Researcher: The target is a GAF domain-containing protein from Cohnella: MVLARESVERELSALRELLEVDVAAVSWKRARDRQWEWWAASGCRDERFRTLSIRMGRGIEGTVPRIGRSLVIDVEHPNGSRQREESALMHVEQLMSAIACPILVQDVPQGVLLAGTREDRVFSREQLQRTQLAAAMIGQWAEDAQTALADEVVRPTDN

The starting minibinder is: MDLIRIFREAYREFRKDHPDFDIHSTVDFQNLVLEFIDQLPEGTSEETVRRRMREFLEELKRAAQ

A model of the two together, with the target as the first chain:
Amino acid sequence: MVLARESVERELSALRELLEVDVAAVSWKRARDRQWEWWAASGCRDERFRTLSIRMGRGIEGTVPRIGRSLVIDVEHPNGSRQREESALMHVEQLMSAIACPILVQDVPQGVLLAGTREDRVFSREQLQRTQLAAAMIGQWAEDAQTALADEVVRPTDN
Amino acid sequence: MDLIRIFREAYREFRKDHPDFDIHSTVDFQNLVLEFIDQLPEGTSEETVRRRMREFLEELKRAAQ
């Protein structure tokens, strides 16, 4: 993993407080086998989120990386029922409403940032924008870390 | 117009030119970005938005020095 999980979890906790949501979580495409996992979270009831399957094209967590655009599940968005029903994370954490944004690294979806509530809630434009900015920052962190790691591996050691 | 996408693209390009530019507080940074975006006039072209975003980032960089 090119990102420090601890740093991402601090960002998730800060975002959860700022948005006043119950859960903030990041999924990521694992480098070793290209499978997607819930990698970091704040506000989950326990560590079960780490074991949940992510199926591309299923639920909010599988749809967002496929379409490359943010989705909102709340009472005013027509895709909410199906996307919620198909989400293992939303089911396990009993989330009723959520924002999910793609985390892009060099314009390619490599993760998803999800912010979710256990209540039916309508998210404001500001809450969506803050979630999108947080996803962009995590993506830039990953891009910067990948560049530093690639330089370390490829260049001759000149310590 | 998706202002957050345009900002993400502008920020990535800015980072290429200024790899030493560090942001240490994501809440403070979000507040500054949202305030900047809120001040953009309706109907501002994407070209003008990108230019203003670059200027905003240059100003943040100068203030941090």

Structures and binding effects here are all model predictions, so experiments could show something different.

True or false: relative to the starting binder, S25D with A64Q would favor binding. Neither Ser25, in a loop, nor Ala64, in helix 3, has a steady hold on the target.

Modeller: True, as predicted, and this candidate becomes the parent sequence. The new side chains also stay off the target, so contacts don't explain the gain.

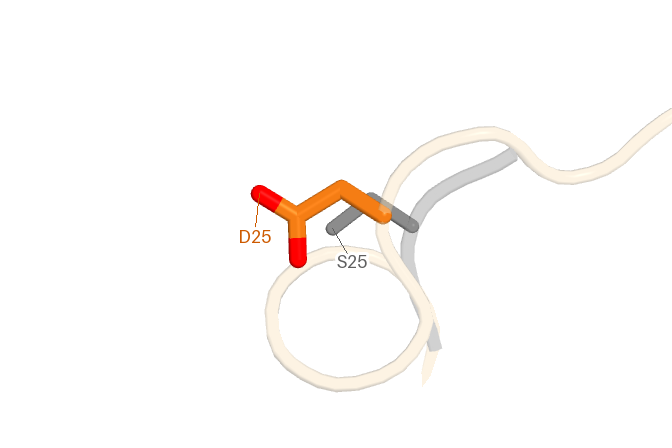
S25D, with the old side chain gray and the new one orange; target residues are blue in close-ups, but none is near enough here. The close-ups each come from a single predicted structure, whose polar contacts are dashed; a bond that most other predictions lack is treated as absent in the text.

Researcher: Is Y11I with N31P a gain-of-affinity pair? The binder's Tyr11, in helix 1, rests against target Gln140, and its Asn31, in helix 2, hydrogen-bonds to target Arg130.

Modeller: No, predicted affinity falls sharply. Ile11 reaches target Met137 and Gln140, but Pro31 loses the hydrogen bond, and binder Gln30 stops packing against target Arg130 and Leu133. Proline lacks a backbone NH and may distort helix 2.

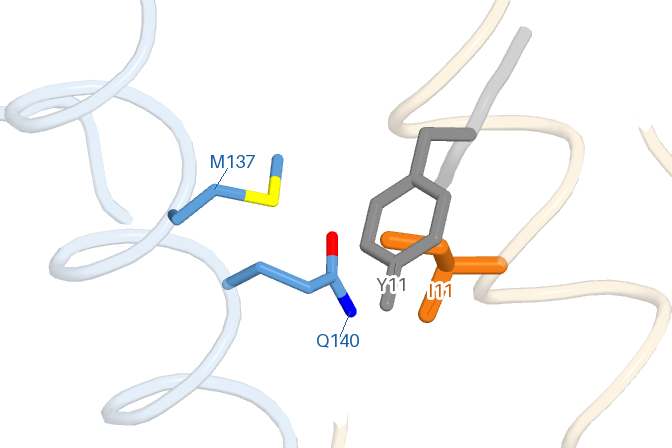
Y11I beside target Met137 and Gln140.

Researcher: What happens to binding with R12I, R15S, T26F and F29K? In helix 1, Arg12 forms salt bridges with target Asp107 and Glu143, and Arg15 with target Asp144. In helix 2, Thr26 hydrogen-bonds to target Glu11, and Phe29 contacts target Met137.

Modeller: It likely drops steeply, and no reliable complex emerges. Removing positive charges that face acidic residues, while putting lysine against methionine, plausibly contributes.

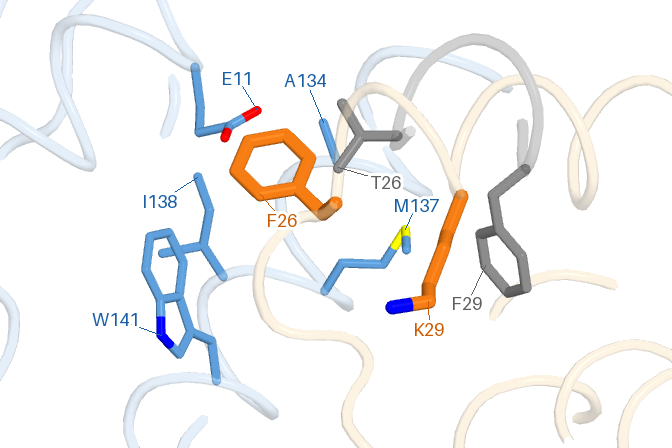
T26F and F29K near target Glu11, Met137 and Trp141.

Researcher: True or false: I4L, R15E, N31Q and V33L would favor binding. Ile4, in helix 1, touches target Gln129, Gln132 and Leu133, and Val33, in helix 2, shares that leucine. Binder Arg15 and Asn31 pair with target Asp144 and Arg130, respectively.

Modeller: False; they are predicted to disfavor it strongly, leaving the binder's placement uncertain. Glu15 could repel target Asp144, though the conservative changes may matter too.

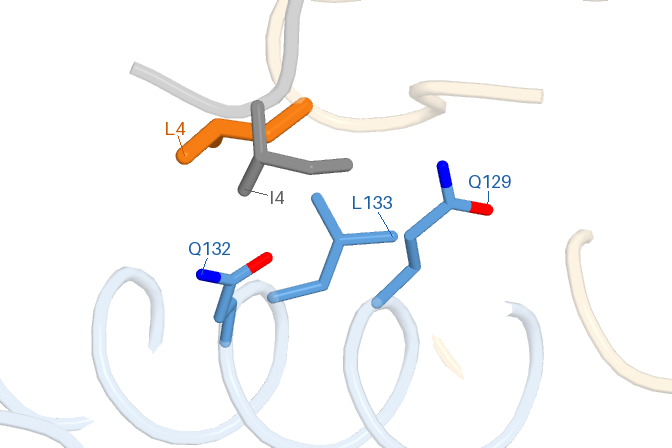
I4L beside target Gln129, Gln132 and Leu133.

Researcher: Do F7Y, R15V, Q30K and L34I raise affinity? Phe7 in helix 1 and Leu34 in helix 2 lean on target Leu133. Binder Gln30 hydrogen-bonds to target Arg130, including its backbone, and Arg15 pairs with target Asp144.

Modeller: No, computed affinity is far lower. The binder shifts: its Tyr7 spreads toward target Ala136, Met137 and Gln140, Lys30 meets target Glu11, and Ile34 trades target Leu133 for Leu18 while keeping Arg130. Val15 holds nothing. The new contacts apparently don't make up for the lost ones.

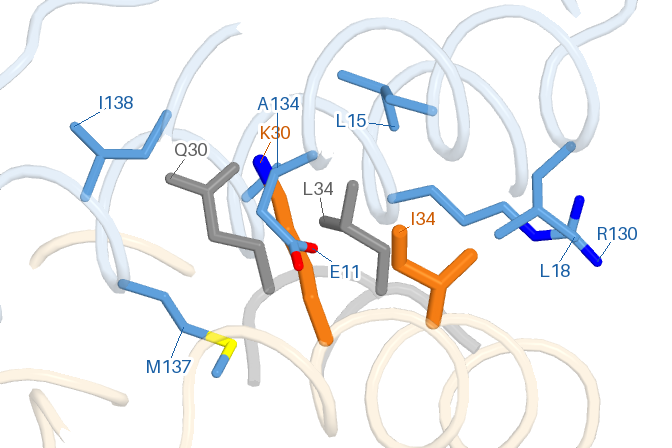
Q30K and L34I near target Glu11, Leu18 and Arg130, with the old binder overlaid on the new pose.

Researcher: What happens with Y11L and N31L, replacing the binder's partners for target Gln140 and Arg130?

Modeller: Binding likely falls a long way. Leu11 only grazes target Met137 and Gln140, and Leu31 settles against target Leu18. Despite fresh hydrogen bonds elsewhere, the lost aromatic ring or the lost bond to target Arg130 may be costly.

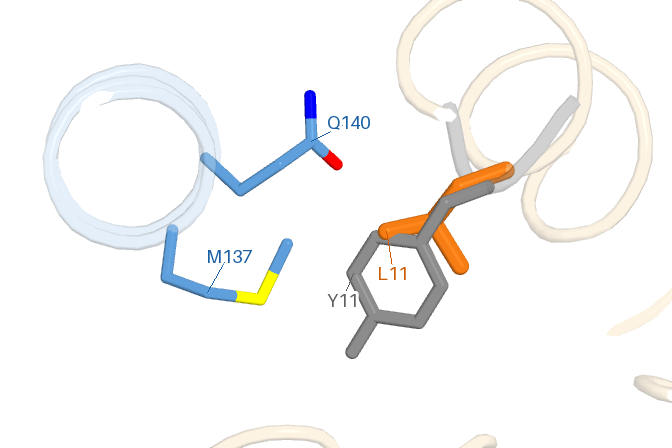
Y11L beside target Met137 and Gln140.

Researcher: True or false: I4L, R8F, I23S and Q30R would favor binding. Ile4 and Gln30 both touch target Leu133, and Gln30 also bonds to target Arg130. Arg8, in helix 1, salt-bridges to target Asp107, and the binder's loop residue Ile23 touches target Met137.

Modeller: False; predicted binding is much weaker, with no dependable pose. Phe8 cannot keep the salt bridge, and Arg30 may be repelled by target Arg130.

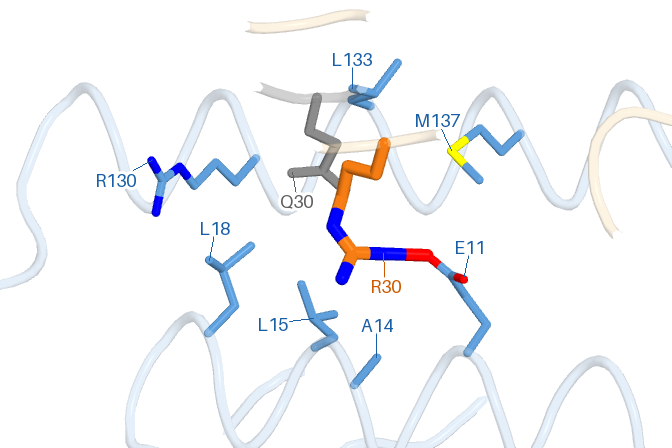
Q30R near target Glu11, Arg130, Leu133 and Met137.

Researcher: Is R15K, V27T, Q30M and S45T a gain-of-affinity set? Arg15 pairs with target Asp144, Val27 in helix 2 touches target Leu18, Gln30 bonds to target Arg130, and Ser45 sits in a loop off the interface.

Modeller: No, modelled affinity drops greatly. Lys15 has no lasting partner, Thr27 brushes target Glu11 and Ala14, and Met30 turns to target Ala134 and Met137. Thr45 stays clear. Losing polar links on both helices together may be responsible.

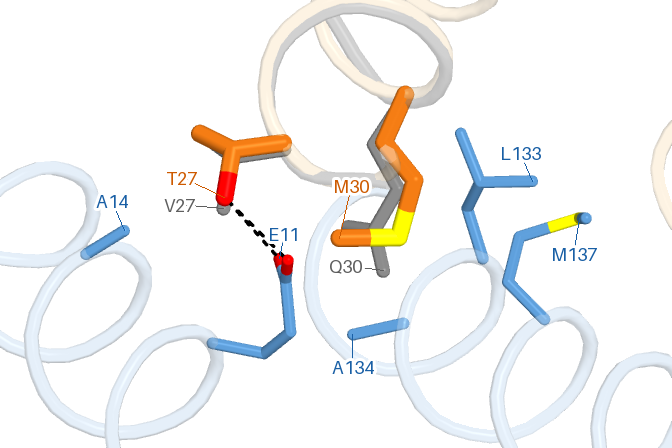
Q30M and V27T near target Glu11, Ala14, Ala134 and Met137, with the old binder overlaid on the new pose.

Researcher: What happens with Y11K, R15K, I23L and T26A? Tyr11 and Arg15 lie against target Gln140, Ile23 against target Met137, and Thr26 against target Glu11, Met137 and Trp141.

Modeller: Binding likely declines sharply, and the prediction settles on no convincing arrangement. Losing the ring at binder position 11 and shrinking position 26 could both thin the packing.

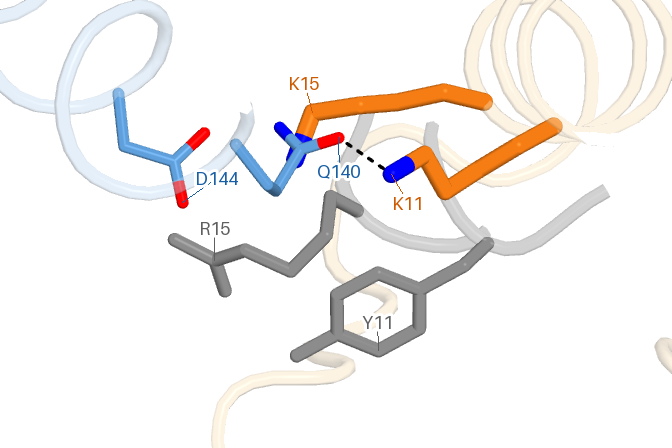
Y11K and R15K near target Gln140 and Asp144.

Researcher: True or false: Y11H with N31D would favor binding. Again, Tyr11 contacts target Gln140 and Asn31 bonds to target Arg130.

Modeller: False; the pair is predicted to disfavor it, though less severely than the earlier pairs at these positions. His11 contacts target Met137 and Gln140, and Asp31 salt-bridges to target Arg130, but binder Leu34 leaves target Leu133. Keeping a ring and a polar partner may soften the loss.

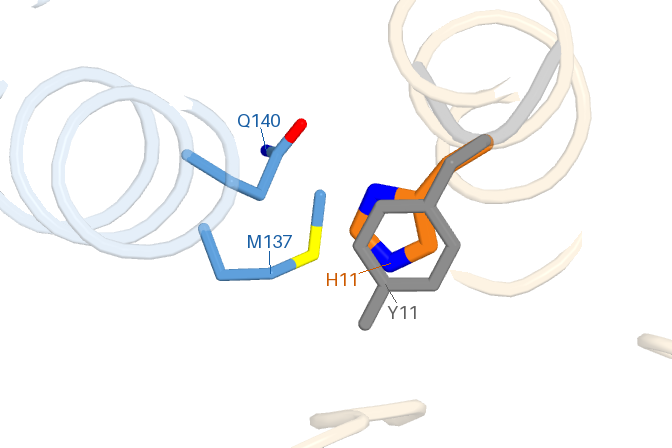
Y11H beside target Met137 and Gln140.

Researcher: Do T26V and T44S improve affinity? Thr26 hydrogen-bonds to target Glu11 and nestles by its Met137 and Trp141, while Thr44 is in a loop with no target partner.

Modeller: No, expected affinity is much lower. Neither new residue keeps a steady contact. Valine has threonine's shape without its hydroxyl, so the lost bond and packing probably matter in this parent sequence.

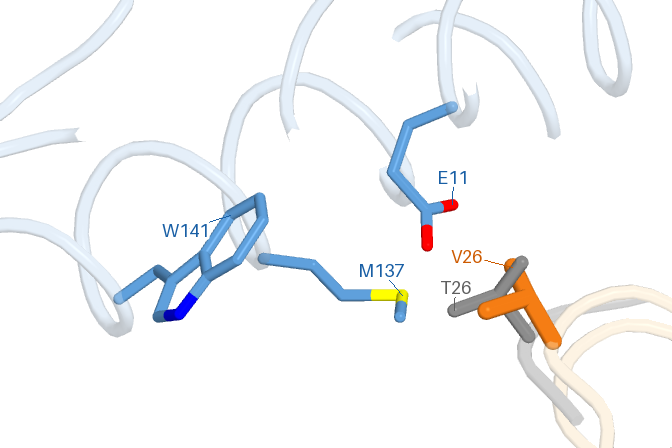
T26V near target Glu11, Met137 and Trp141.

Researcher: What happens with F7V, R15N, T26N and Q30V? The old residues engage target Leu133, Asp144, Glu11 and Arg130, respectively.

Modeller: Binding likely goes far down. The pose moves, putting Val7 on target Met137 and Val30 among target Glu11, Ala134, Met137 and Trp141. Asn15 skims target Asp144, Asn26 disengages, and binder Asn31 loses its bond to target Arg130. The shorter side chains may be unable to hold the original alignment.

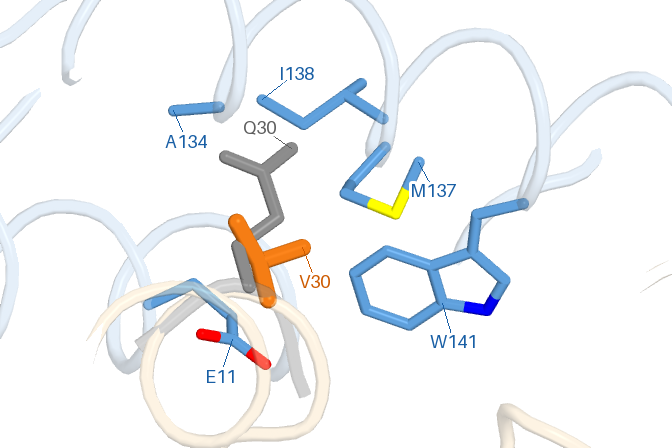
Q30V near target Glu11, Ala134, Met137 and Trp141, with the old binder overlaid on the new pose.

Researcher: True or false: Q30F with N31L would favor binding. Both old residues hydrogen-bond to target Arg130.

Modeller: False; computed binding is far poorer, without a trustworthy pose. Neither new side chain can hydrogen-bond, which may leave that arginine unsatisfied, and phenylalanine may crowd the site.

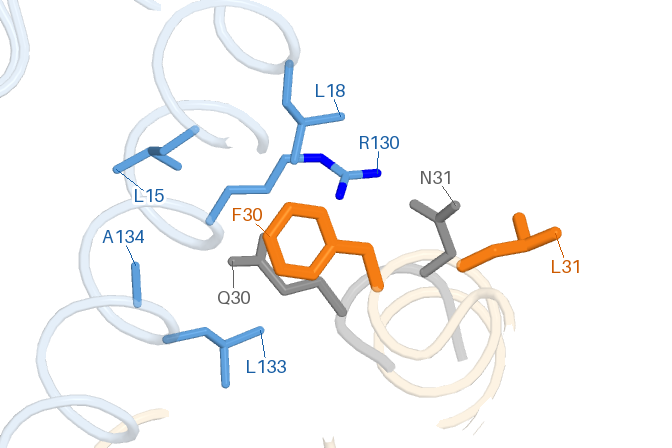
Q30F and N31L near target Leu18, Arg130 and Leu133, with the variant overlaid on the earlier pose.

Researcher: Is F7Y, R8K, R15S and V27L a gain-of-affinity set? Phe7 and Val27 touch target Leu133 and Leu18, while Arg8 and Arg15 pair with target Asp107 and Asp144.

Modeller: No, predicted affinity falls heavily, and the docking is unresolved. Ser15 gives up a salt bridge, a possible cause, but the mutations can't be separated.

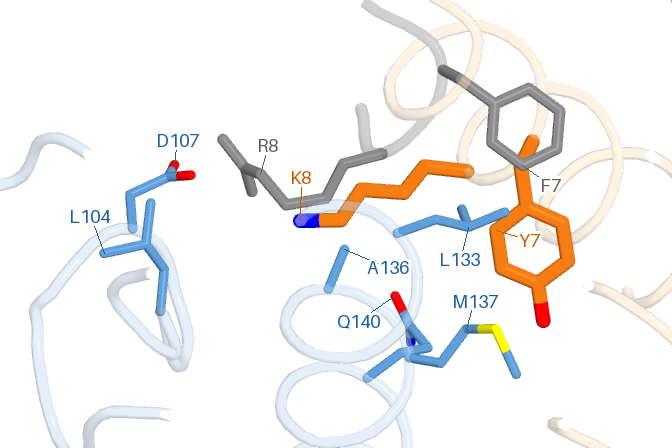
R8K and F7Y near target Asp107, Leu133, Ala136 and Met137.

Researcher: What happens with R15K, I23P and V27T? Arg15 contacts target Gln140 and Asp144, Ile23 target Met137, and Val27 target Leu18.

Modeller: Binding likely goes up, making this the parent sequence. Lys15 keeps both contacts, including the salt bridge. Pro23 leaves the target, Thr27 lightly touches target Ala14 and Leu18, and binder Gln30 shifts its packing from target Arg130 to Met137. Proline might stiffen the loop, but R15K and V27T also appeared in a weaker candidate, and no mutation earns sole credit.

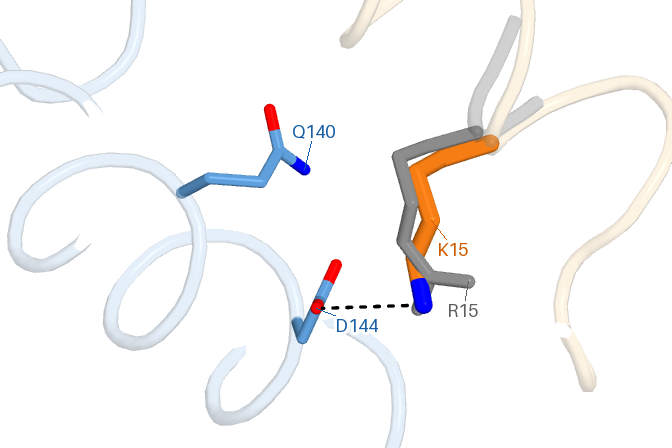
R15K beside target Gln140 and Asp144.

Researcher: True or false: A10E, D22V, T26V and Q30E would favor binding. Ala10 in helix 1 and Asp22 in the loop lack target partners. Thr26 bonds to target Glu11 and touches Trp141, while Gln30 lies against target Leu133 and Met137.

Modeller: True, by prediction, and all are carried forward. Binder Glu10 and Val22 stay off the target. Val26 retains target Trp141, unlike in the earlier T26V candidate, so its effect seems to depend on its neighbours. Glu30 keeps its packing but sits near the like-charged target Glu11. With that and a lost hydrogen bond, the contacts don't explain the improvement.

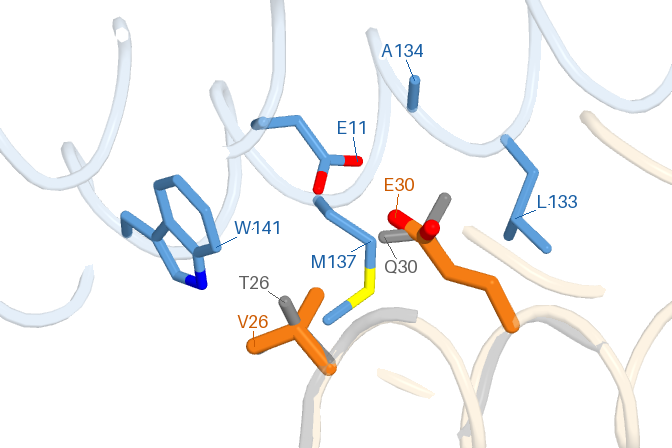
Q30E and T26V near target Glu11, Leu133, Met137 and Trp141.

Researcher: Do R8M and N31E raise affinity? Arg8 touches target Leu104 and Ala136 and salt-bridges to its Asp107; Asn31 bonds to target Arg130.

Modeller: No, they reduce predicted affinity. Glu31 gains a salt bridge to target Arg130, but Met8 leaves target Asp107 for Ala136, Met137 and Gln140. Binder Phe7, Arg12 and Lys15 also lose packing, suggesting that Arg8 helps seat helix 1.

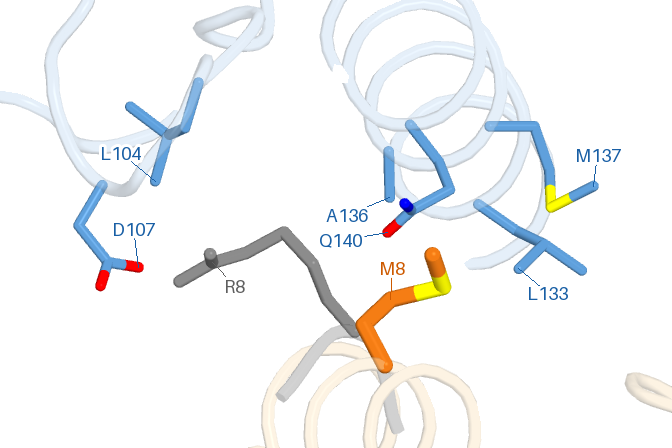
R8M near target Asp107, Ala136, Met137 and Gln140.

Researcher: Which design is best overall, and what does this target want?

Modeller: The parent sequence carrying S25D, A64Q, R15K, I23P, V27T, A10E, D22V, T26V and Q30E is predicted to bind far better than the start, with a confident interface: MDLIRIFREEYREFKKDHPDFVPHDVTDFENLVLEFIDQLPEGTSEETVRRRMREFLEELKRAQQ

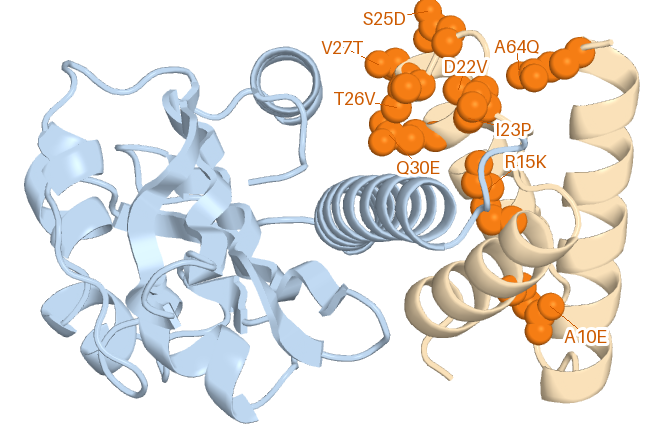
The final complex, with the target pale blue, the binder pale orange and side chains changed from the start as orange spheres.

Modeller: The predictions favor nonpolar packing along one target helix. Binder Ile4, Phe7, Val33 and Leu34 surround target Leu133, Tyr11 and Phe29 cover target Met137, and Val26 meets target Trp141. They also favor positive side chains at binder positions 8, 12 and 15, facing target Asp107, Glu143 and Asp144, and asparagine at 31 for target Arg130. Binder position 30 accommodates glutamine or glutamate.

They argue against removing those positive charges, replacing binder Tyr11, or putting basic or hydrophobic residues at position 30. Even a new salt bridge from position 31 comes with no net predicted gain. Since the mutations come in groups, these preferences for individual positions remain inferences.